# Fitting a Minibinder to a Hydrophobic Patch with Charged Edges

A surface that mixes hydrophobic and charged side chains poses two problems at once: a binder has to cover the nonpolar atoms closely, while leaving nearby charges with a partner or access to water. Here, that surface belonged to a y4mF family transcriptional regulator from Clostridioides.

Target sequence: MYKNLNMFFQHNNMKNVLKSNRKSKKLTQNQLSKLANISQSYISDLEKEYFVHSPTVKQIISLSKALSIEPCELAEYFIEKEIESK

Starting minibinder, 92 residues: SELEREVAGPGDSPKIIRLKVELMHVLERKLANLIASLRALDVPAMSPAEREEVLRDGKAKARAIIKVMTRLLDGEHFSEGELRYYIDYFSQ

This is the structural model for those sequences.
């Protein structure tokens, strides 16, 4: 029961830490791209609900500064996303 | 190199900058290996409690690595002794 419900909620209800914080700051992907010096298409890939690739630690730090969040919060999100993509 | 510029802090000697670069490479390798090992876990063969413990421990290790990398990329001061300690610690 818990395993199946947890997997279901992770796919449909897992908070997208990057996208939600970007929207909270009222930034477009293009505006975030300029602030973090990361291409808009790369940010679009990072915001997909499924795993495409993980950002580098340098990119995590740049995004976190642009969004005023802790680097570890964003890093843990992407690490968990990558681990669960298998 | 670009990494040297990214980790260099005010007044860092060339030796300190080289040690900072070495530490960044050690941390990058350690983090990559940690993620690979967590991805390789046979989750179906583990109890839910075992899985949670392994993932919690792995995330705690990743957090420690990310914190040191962040300090380096922020150009923070490190002594030679501290850099050598971290290089040895994370190379194991």
């Amino acid at each position: 029961m818990y395993k199946n419900l947890n997997m279901f909620f992770q796919h449909n209800n897992m908070k997208n830490v990057l996208k939600s914080n970007r929207k909270s700051k009222k930034l477009t992907q293009n505006q975030l791209s300029k602030l973090a010096n990361i291409s808009q298409s790369y940010i679009s890939d990072l915001e997909k609900e499924y795993f495409v690739h993980s950002p580098t630690v340098k990119q995590i730090i740049s995004l976190s500064k642009a969004l005023s969040i802790e680097p570890c919060e964003l890093a843990e999100y992407f690490i968990e996303k990558e681990i669960e993509s298998k | 190199s670009e990494l040297e510029r990214e980790v260099a802090g005010p007044g860092d000697s060339p030796k300190i900058i080289r040690l900072k670069v070495e530490l960044m490479h050690v941390l990058e390798r350690k983090l990559a290996n940690l993620i690979a090992s967590l991805r390789a876990l046979d989750v179906p063969a583990m109890s839910p409690a075992e899985r949670e413990e392994v993932l919690r421990d792995g995330k705690a290790k990743a957090r420690a690595i990310i914190k040191v990398m962040t300090r380096l990329l922020d150009g923070e001061h490190f002594s030679e002794g501290e850099l050598r300690y971290y290089i040895d610690y994370f190379s194991q």

The binder's third helix laid I66, M69, T70 and L73 across target V57, I61, C72 and A75. Its second helix set I35, L38 and R39 against target I79, E82 and I83. Salt bridges joined binder E6, R51, K59, R63 and D74 to target K58, E84, E80, E76 and K65, respectively.

Every effect described here rests on a model's score for a predicted interface, so structures and outcomes alike were computed, not measured. Each design was compared with the parent sequence, the best one up to that point.

## Design 1: M to L at position 24

Leucine at position 24 left predicted binding unchanged. Neither it nor the methionine made lasting contact with the target from this spot on helix 2, and the substitution was not kept.

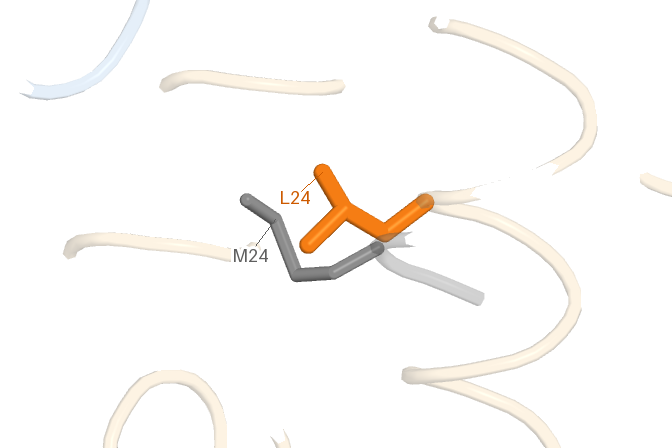
M to L at position 24, old side chain gray and new orange; target residues, blue in close-ups, are too distant to appear. Here and below, any dashes link polar atoms that lie close in one sampled model; only those that persist from model to model count as bonds in the text.

## Design 2: I to H at position 35, I to R at position 66

With H35 and R66, the design scored far below the parent sequence. I35 had rested against target I79 and E82, and I66 against target V57, C72 and A75. The variant could not be placed reliably. Burying polar groups is costly, so either substitution could have been responsible.

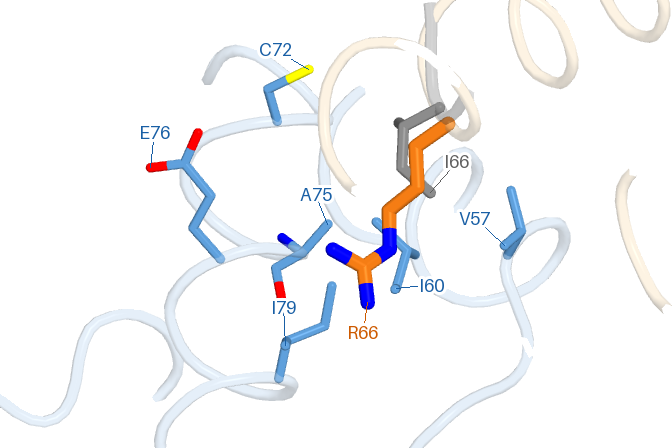
I to R at position 66, overlaid on the parent's pose near target V57, C72 and A75.

## Design 3: I to L at position 35

Leucine at position 35 reduced predicted binding. It kept isoleucine's contact with target I79 but lost target E82. Nearby, binder R39 traded its hydrogen bond to the backbone of target E82 for a salt bridge and left target I83. Moving a side-chain branch apparently disturbed the neighbors too.

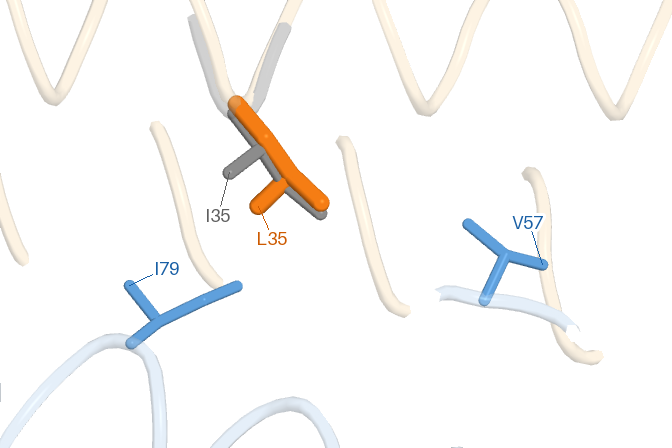
I to L at position 35 near target V57 and I79, with the old binder overlaid on the new pose.

## Design 4: R to W at position 39, A to V at position 62

Combining W39 with V62 greatly reduced predicted binding. R39 had lain against target E82 and I83 and formed hydrogen bonds with target E82 and K86; tryptophan only rested on K86. V62 met target I79, which alanine had merely grazed. Losing arginine's network was a plausible cause, though the substitutions were not separated.

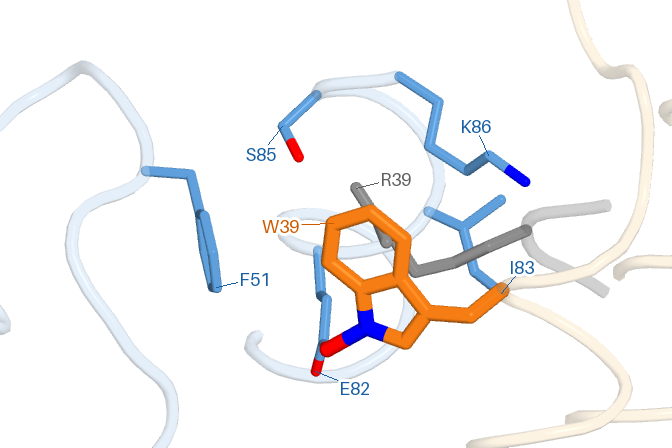
R to W at position 39, with target E82, I83 and K86.

## Design 5: R to K at position 18, L to F at position 73

The design carrying K18 and F73 scored above the parent sequence and replaced it. Position 18 had no stable target contact before or after. L73 had touched target I61, whereas phenylalanine also reached target K58. An aromatic ring can lie along lysine's methylene groups, making F73 the likelier contributor, although it was not tested alone.

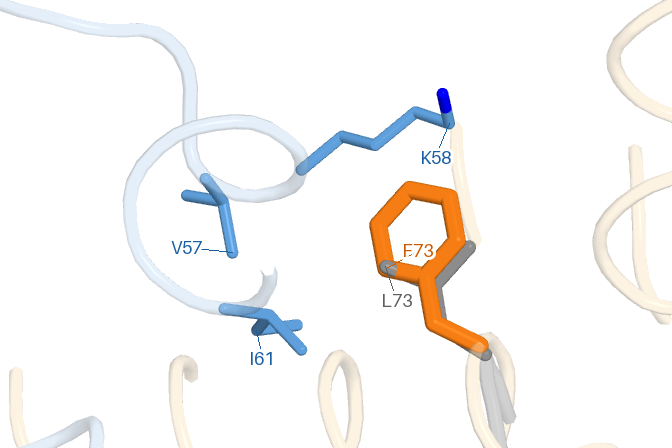
L to F at position 73, with target V57, K58 and I61.

## Design 6: R to K at position 29, I to F at position 66

Adding K29 and F66 reduced predicted binding. Neither residue at position 29 engaged the target steadily. F66 retained isoleucine's contacts with target V57, C72 and A75 and added target I60 and P71. Touching more residues need not mean fitting better, and the ring may have crowded the site.

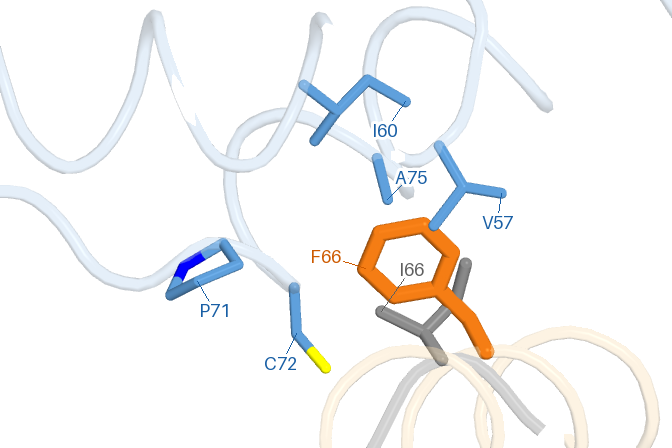
I to F at position 66, with target V57, I60, P71, C72 and A75.

## Design 7: R to K at position 63, I to L at position 66

The pairing of K63 and L66 scored far below the parent sequence. Lysine stayed against target C72 but lost arginine's salt bridge to target E76. Leucine kept target V57 and A75 but lost C72. Charge and hydrophobicity were conserved, which suggested that reach or shape mattered.

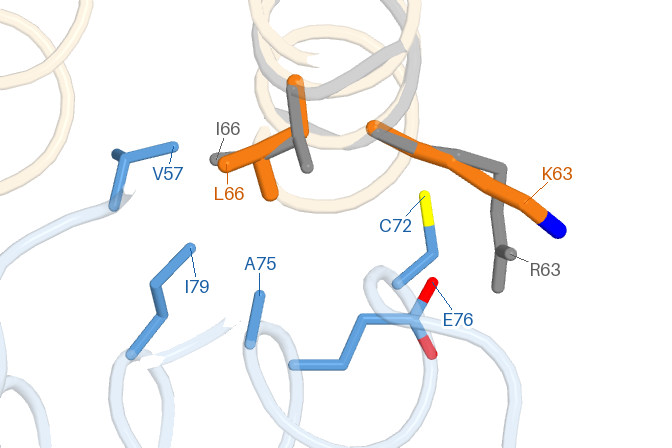
R to K at position 63 and I to L at position 66 near target C72 and E76, with the old binder overlaid on the new pose.

## Design 8: I to F at position 66

On its own, F66 greatly reduced predicted binding. The ring again reached target I60 and P71, this time losing target C72. This isolated phenylalanine as unfavorable, probably through its bulk. The contacts did not clearly explain the milder penalty alongside binder K29.

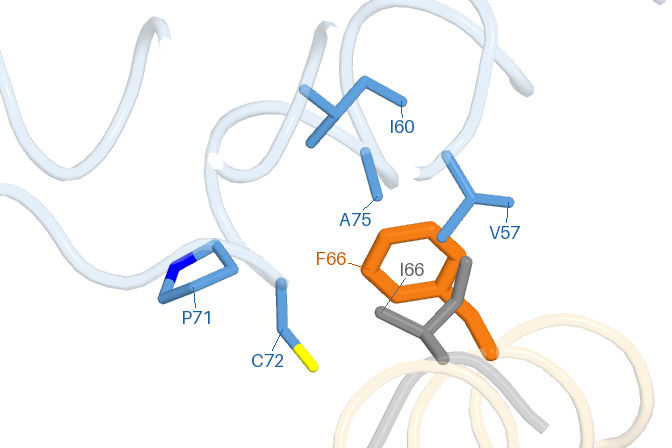
I to F at position 66, with target V57, I60, P71, C72 and A75.

## Design 9: I to N at position 35, R to L at position 39

Predicted binding was sharply reduced with N35 and L39. Asparagine only brushed target I79, where isoleucine had covered target I79 and E82. Leucine still lay against target E82 and I83, but lacked arginine's hydrogen bonds to target S85 and the E82 backbone. Both lost packing and lost hydrogen bonds may have contributed.

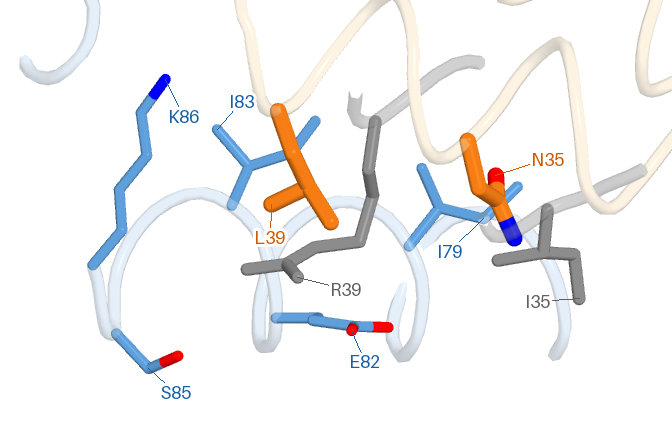
I to N at position 35 and R to L at position 39, with target I79, E82, I83 and S85.

## Design 10: I to V at position 66

Valine at position 66 scored level with the parent sequence and was not kept. It lost target V57 but held target C72 and A75. Valine shares isoleucine's branch at the beta carbon, so that shape may have mattered more than length.

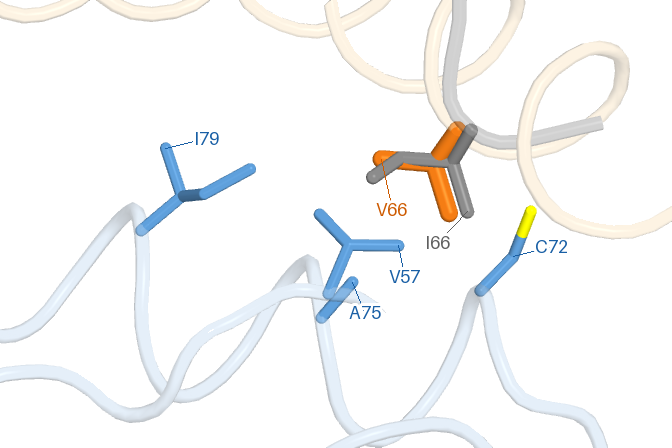
I to V at position 66, with target V57, C72 and A75.

## Design 11: K to A at position 59, R to K at position 63

With A59 and K63, the design scored below the parent sequence. The salt bridges from binder K59 to target E80 and from binder R63 to target E76 both disappeared, although K63 still touched target C72. Pairing with these glutamates seemed useful, but each bridge's share remained unknown.

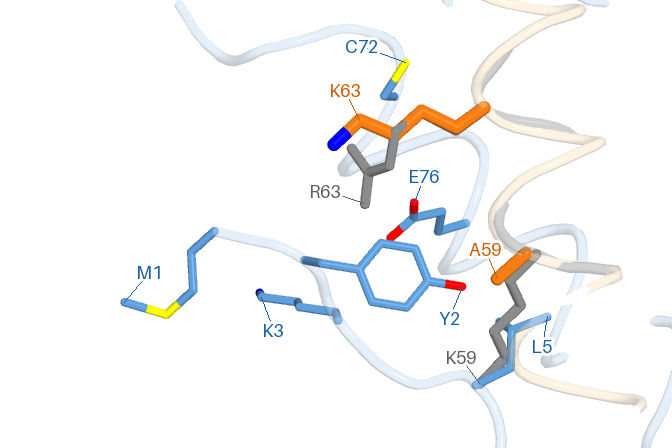
K to A at position 59 and R to K at position 63 near target C72 and E76, with the old binder overlaid on the new pose.

## Design 12: R to W at position 39, K to Y at position 67

Introducing W39 and Y67 greatly reduced predicted binding. Tryptophan contacted target E82 and K86 but lost arginine's hydrogen bonds to target E82 and S85. Tyrosine scarcely reached target C72, where lysine had rested. A second large drop involving W39 cast suspicion on it without isolating it.

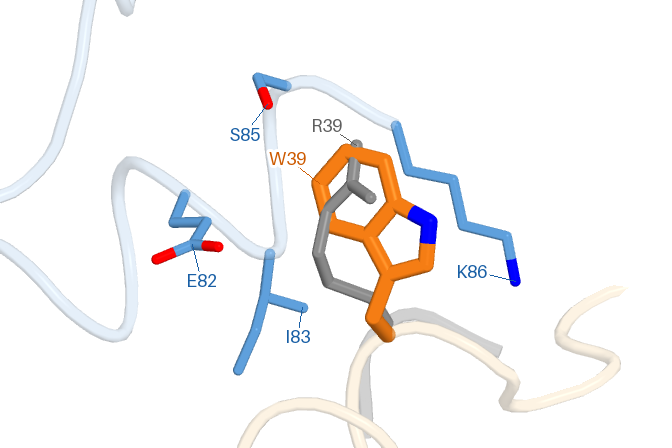
R to W at position 39, with target E82, I83, S85 and K86.

## Design 13: V to D at position 43

Predicted binding was unchanged by aspartate at position 43, and valine stayed. Neither residue made persistent target contact from this loop, so the new charge probably remained in water.

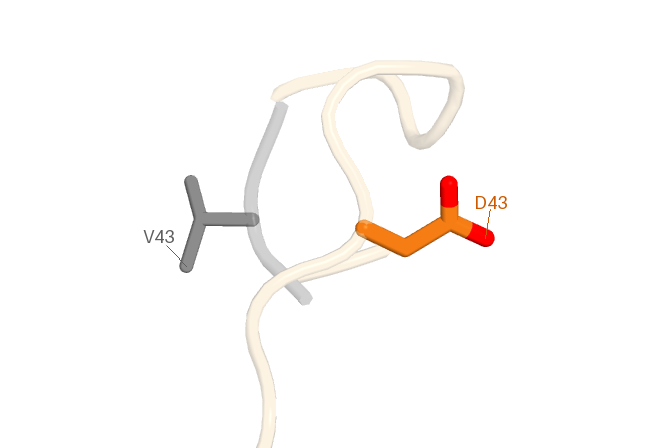
V to D at position 43, with the old binder overlaid on the new pose and no target residue near enough to draw.

## Design 14: R to F at position 39, F to I at position 73

The combination of F39 and I73 scored far below the parent sequence. It removed both the arginine that bonded to target E82 and S85 and the ring that covered target K58 and I61. No dependable binding arrangement emerged, so there were no new contacts to interpret.

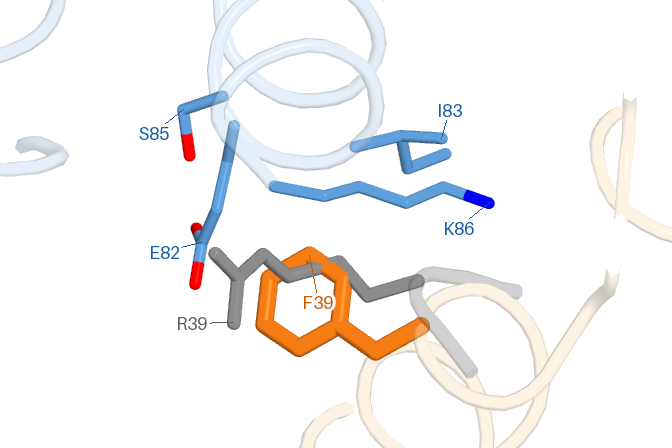
R to F at position 39, overlaid on the parent's pose near target E82, I83 and S85.

## Design 15: D to N at position 74

Asparagine at position 74 left predicted binding unchanged and was not carried forward. The salt bridge to target K65 became a hydrogen bond, suggesting that a neutral polar partner sufficed.

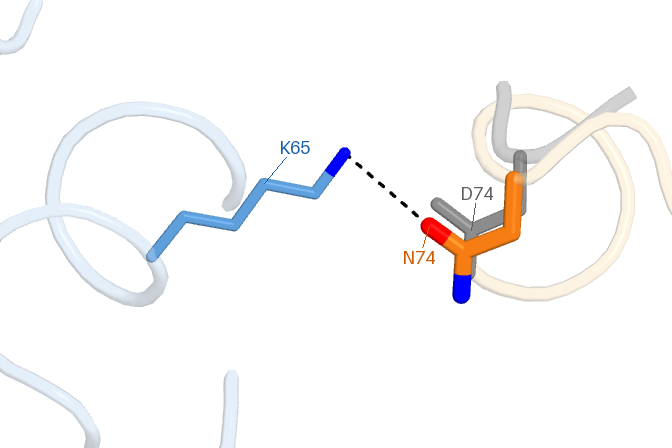
D to N at position 74, with target K65.

## Design 16: M to G at position 69

Glycine at position 69 improved predicted binding, and this design became the parent sequence. Methionine had pressed against target V57, whereas glycine only skimmed target V57 and I61.

The binder also shifted. On helix 2, M24 now met target V57, while E28 lay against target T56 and hydrogen-bonded to the V57 backbone. In exchange, binder E6 lost its packing against target K58, binder I35 left target I79, and binder R39 lost its bond to the target E82 backbone. Glycine usually destabilizes helices, but removing the long side chain may have let helix 2 approach.

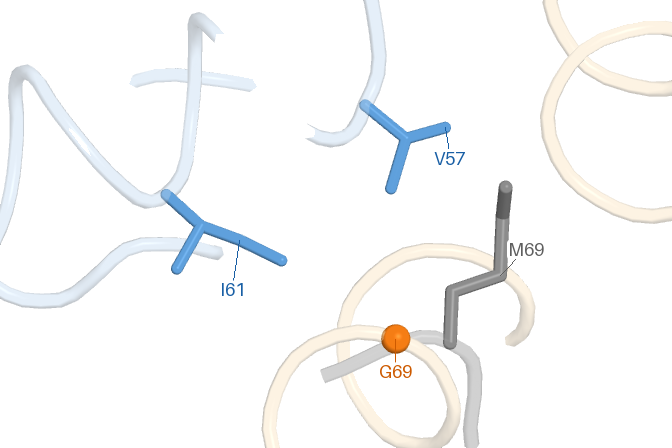
M to G at position 69, with target V57 and I61.

## Design 17: I to V at position 35

Valine at position 35 scored about the same as the new parent sequence and was not retained. In the shifted pose, isoleucine touched target S54 and E82; valine kept only S54. Contacts from binder L38 to target K86 and binder R51 to target I83 also lapsed, apparently at little cost.

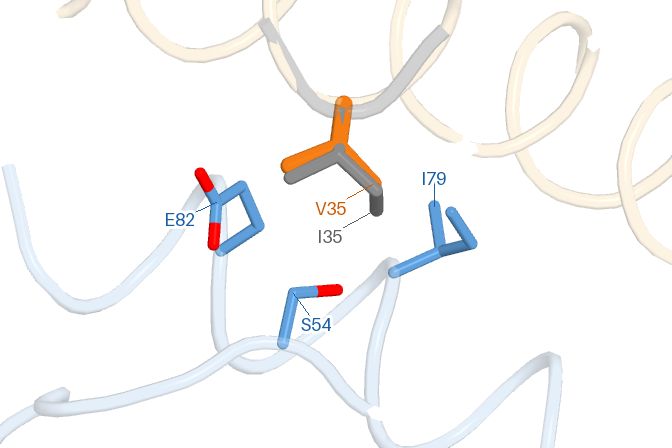
I to V at position 35, with target S54, I79 and E82.

## Design 18: I to T at position 66, F to L at position 73

Together, T66 and L73 left predicted binding unchanged, and neither was kept. Threonine, also beta-branched, held target P71, C72 and A75 while losing target V57 and I60. Leucine now reached both target K58 and I61, as phenylalanine did, so the ring may have been dispensable in this pose.

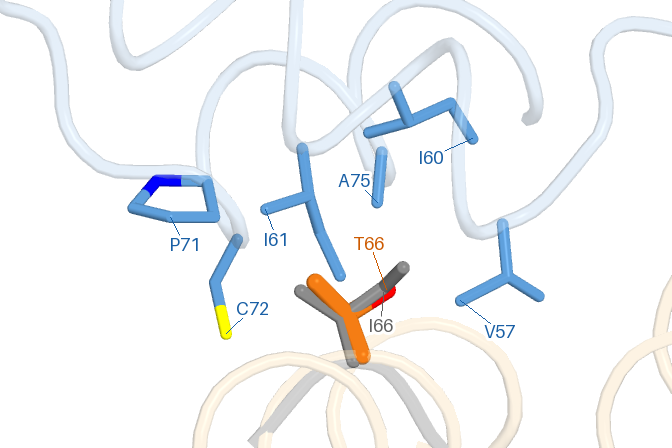
I to T at position 66, with target V57, I60, P71, C72 and A75.

## Design 19: I to F at position 35

With phenylalanine at position 35, predicted binding was unchanged, and isoleucine stayed. The ring kept target S54 and E82 and added target P55, F78 and I79. There seemed to be room for it, but the contacts did not explain why broader coverage brought no gain.

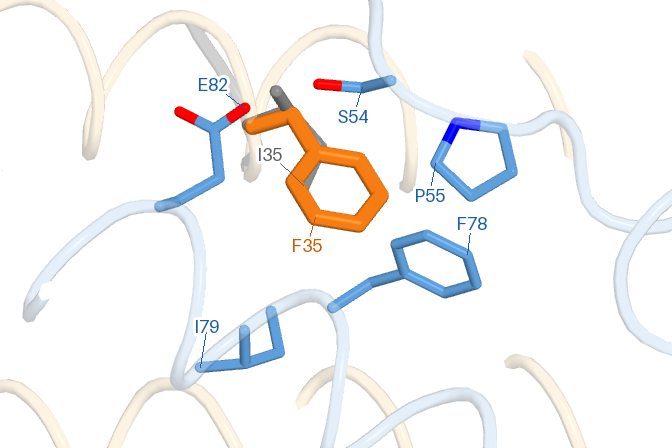
I to F at position 35, with target S54, P55, F78, I79 and E82.

## The final sequence

Design 16 was the best overall and scored far above the start, with a confidently predicted interface. It carried R to K at position 18, M to G at position 69 and L to F at position 73.

Final sequence: SELEREVAGPGDSPKIIKLKVELMHVLERKLANLIASLRALDVPAMSPAEREEVLRDGKAKARAIIKVGTRLFDGEHFSEGELRYYIDYFSQ

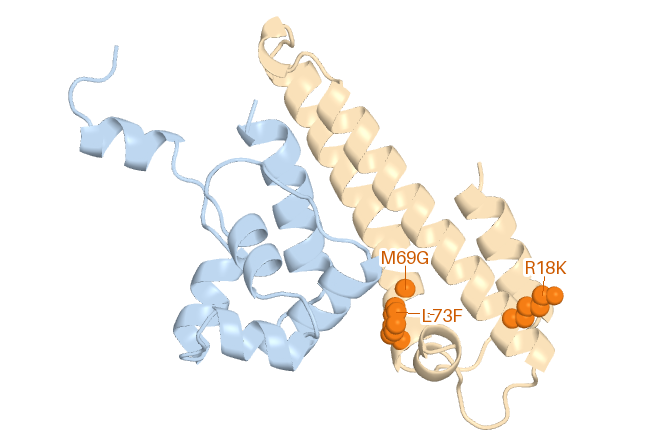
The final complex, with the target pale blue, the binder pale orange and side chains that differ from the start as orange spheres.

## What the predictions favored

At the hydrophobic center, the predictions favored a compact, beta-branched residue at binder position 66, facing target C72 and A75. Isoleucine and valine served, as did threonine in a paired substitution. Phenylalanine was unfavorable, and designs containing leucine or arginine there scored far below their parents. Position 73 suited a large hydrophobic side chain spanning target K58 and I61. At position 69, glycine was preferred to methionine, probably because it let binder M24 and E28 reach target V57.

Around the edge, the predictions favored binder R39 near target E82, and binder K59 and R63 opposite target E80 and E76. Every design replacing one of these reduced predicted binding, though each carried a second substitution. Binder position 74 accepted either aspartate or asparagine opposite target K65.

Position 35 depended on the pose. Before the shift, leucine alone, or a polar residue in a paired substitution, reduced predicted binding; afterward, valine and phenylalanine both matched isoleucine. Overall, the predictions favored keeping that position nonpolar, preserving the long basic side chains facing the target's glutamates, and avoiding bulk or charge at position 66.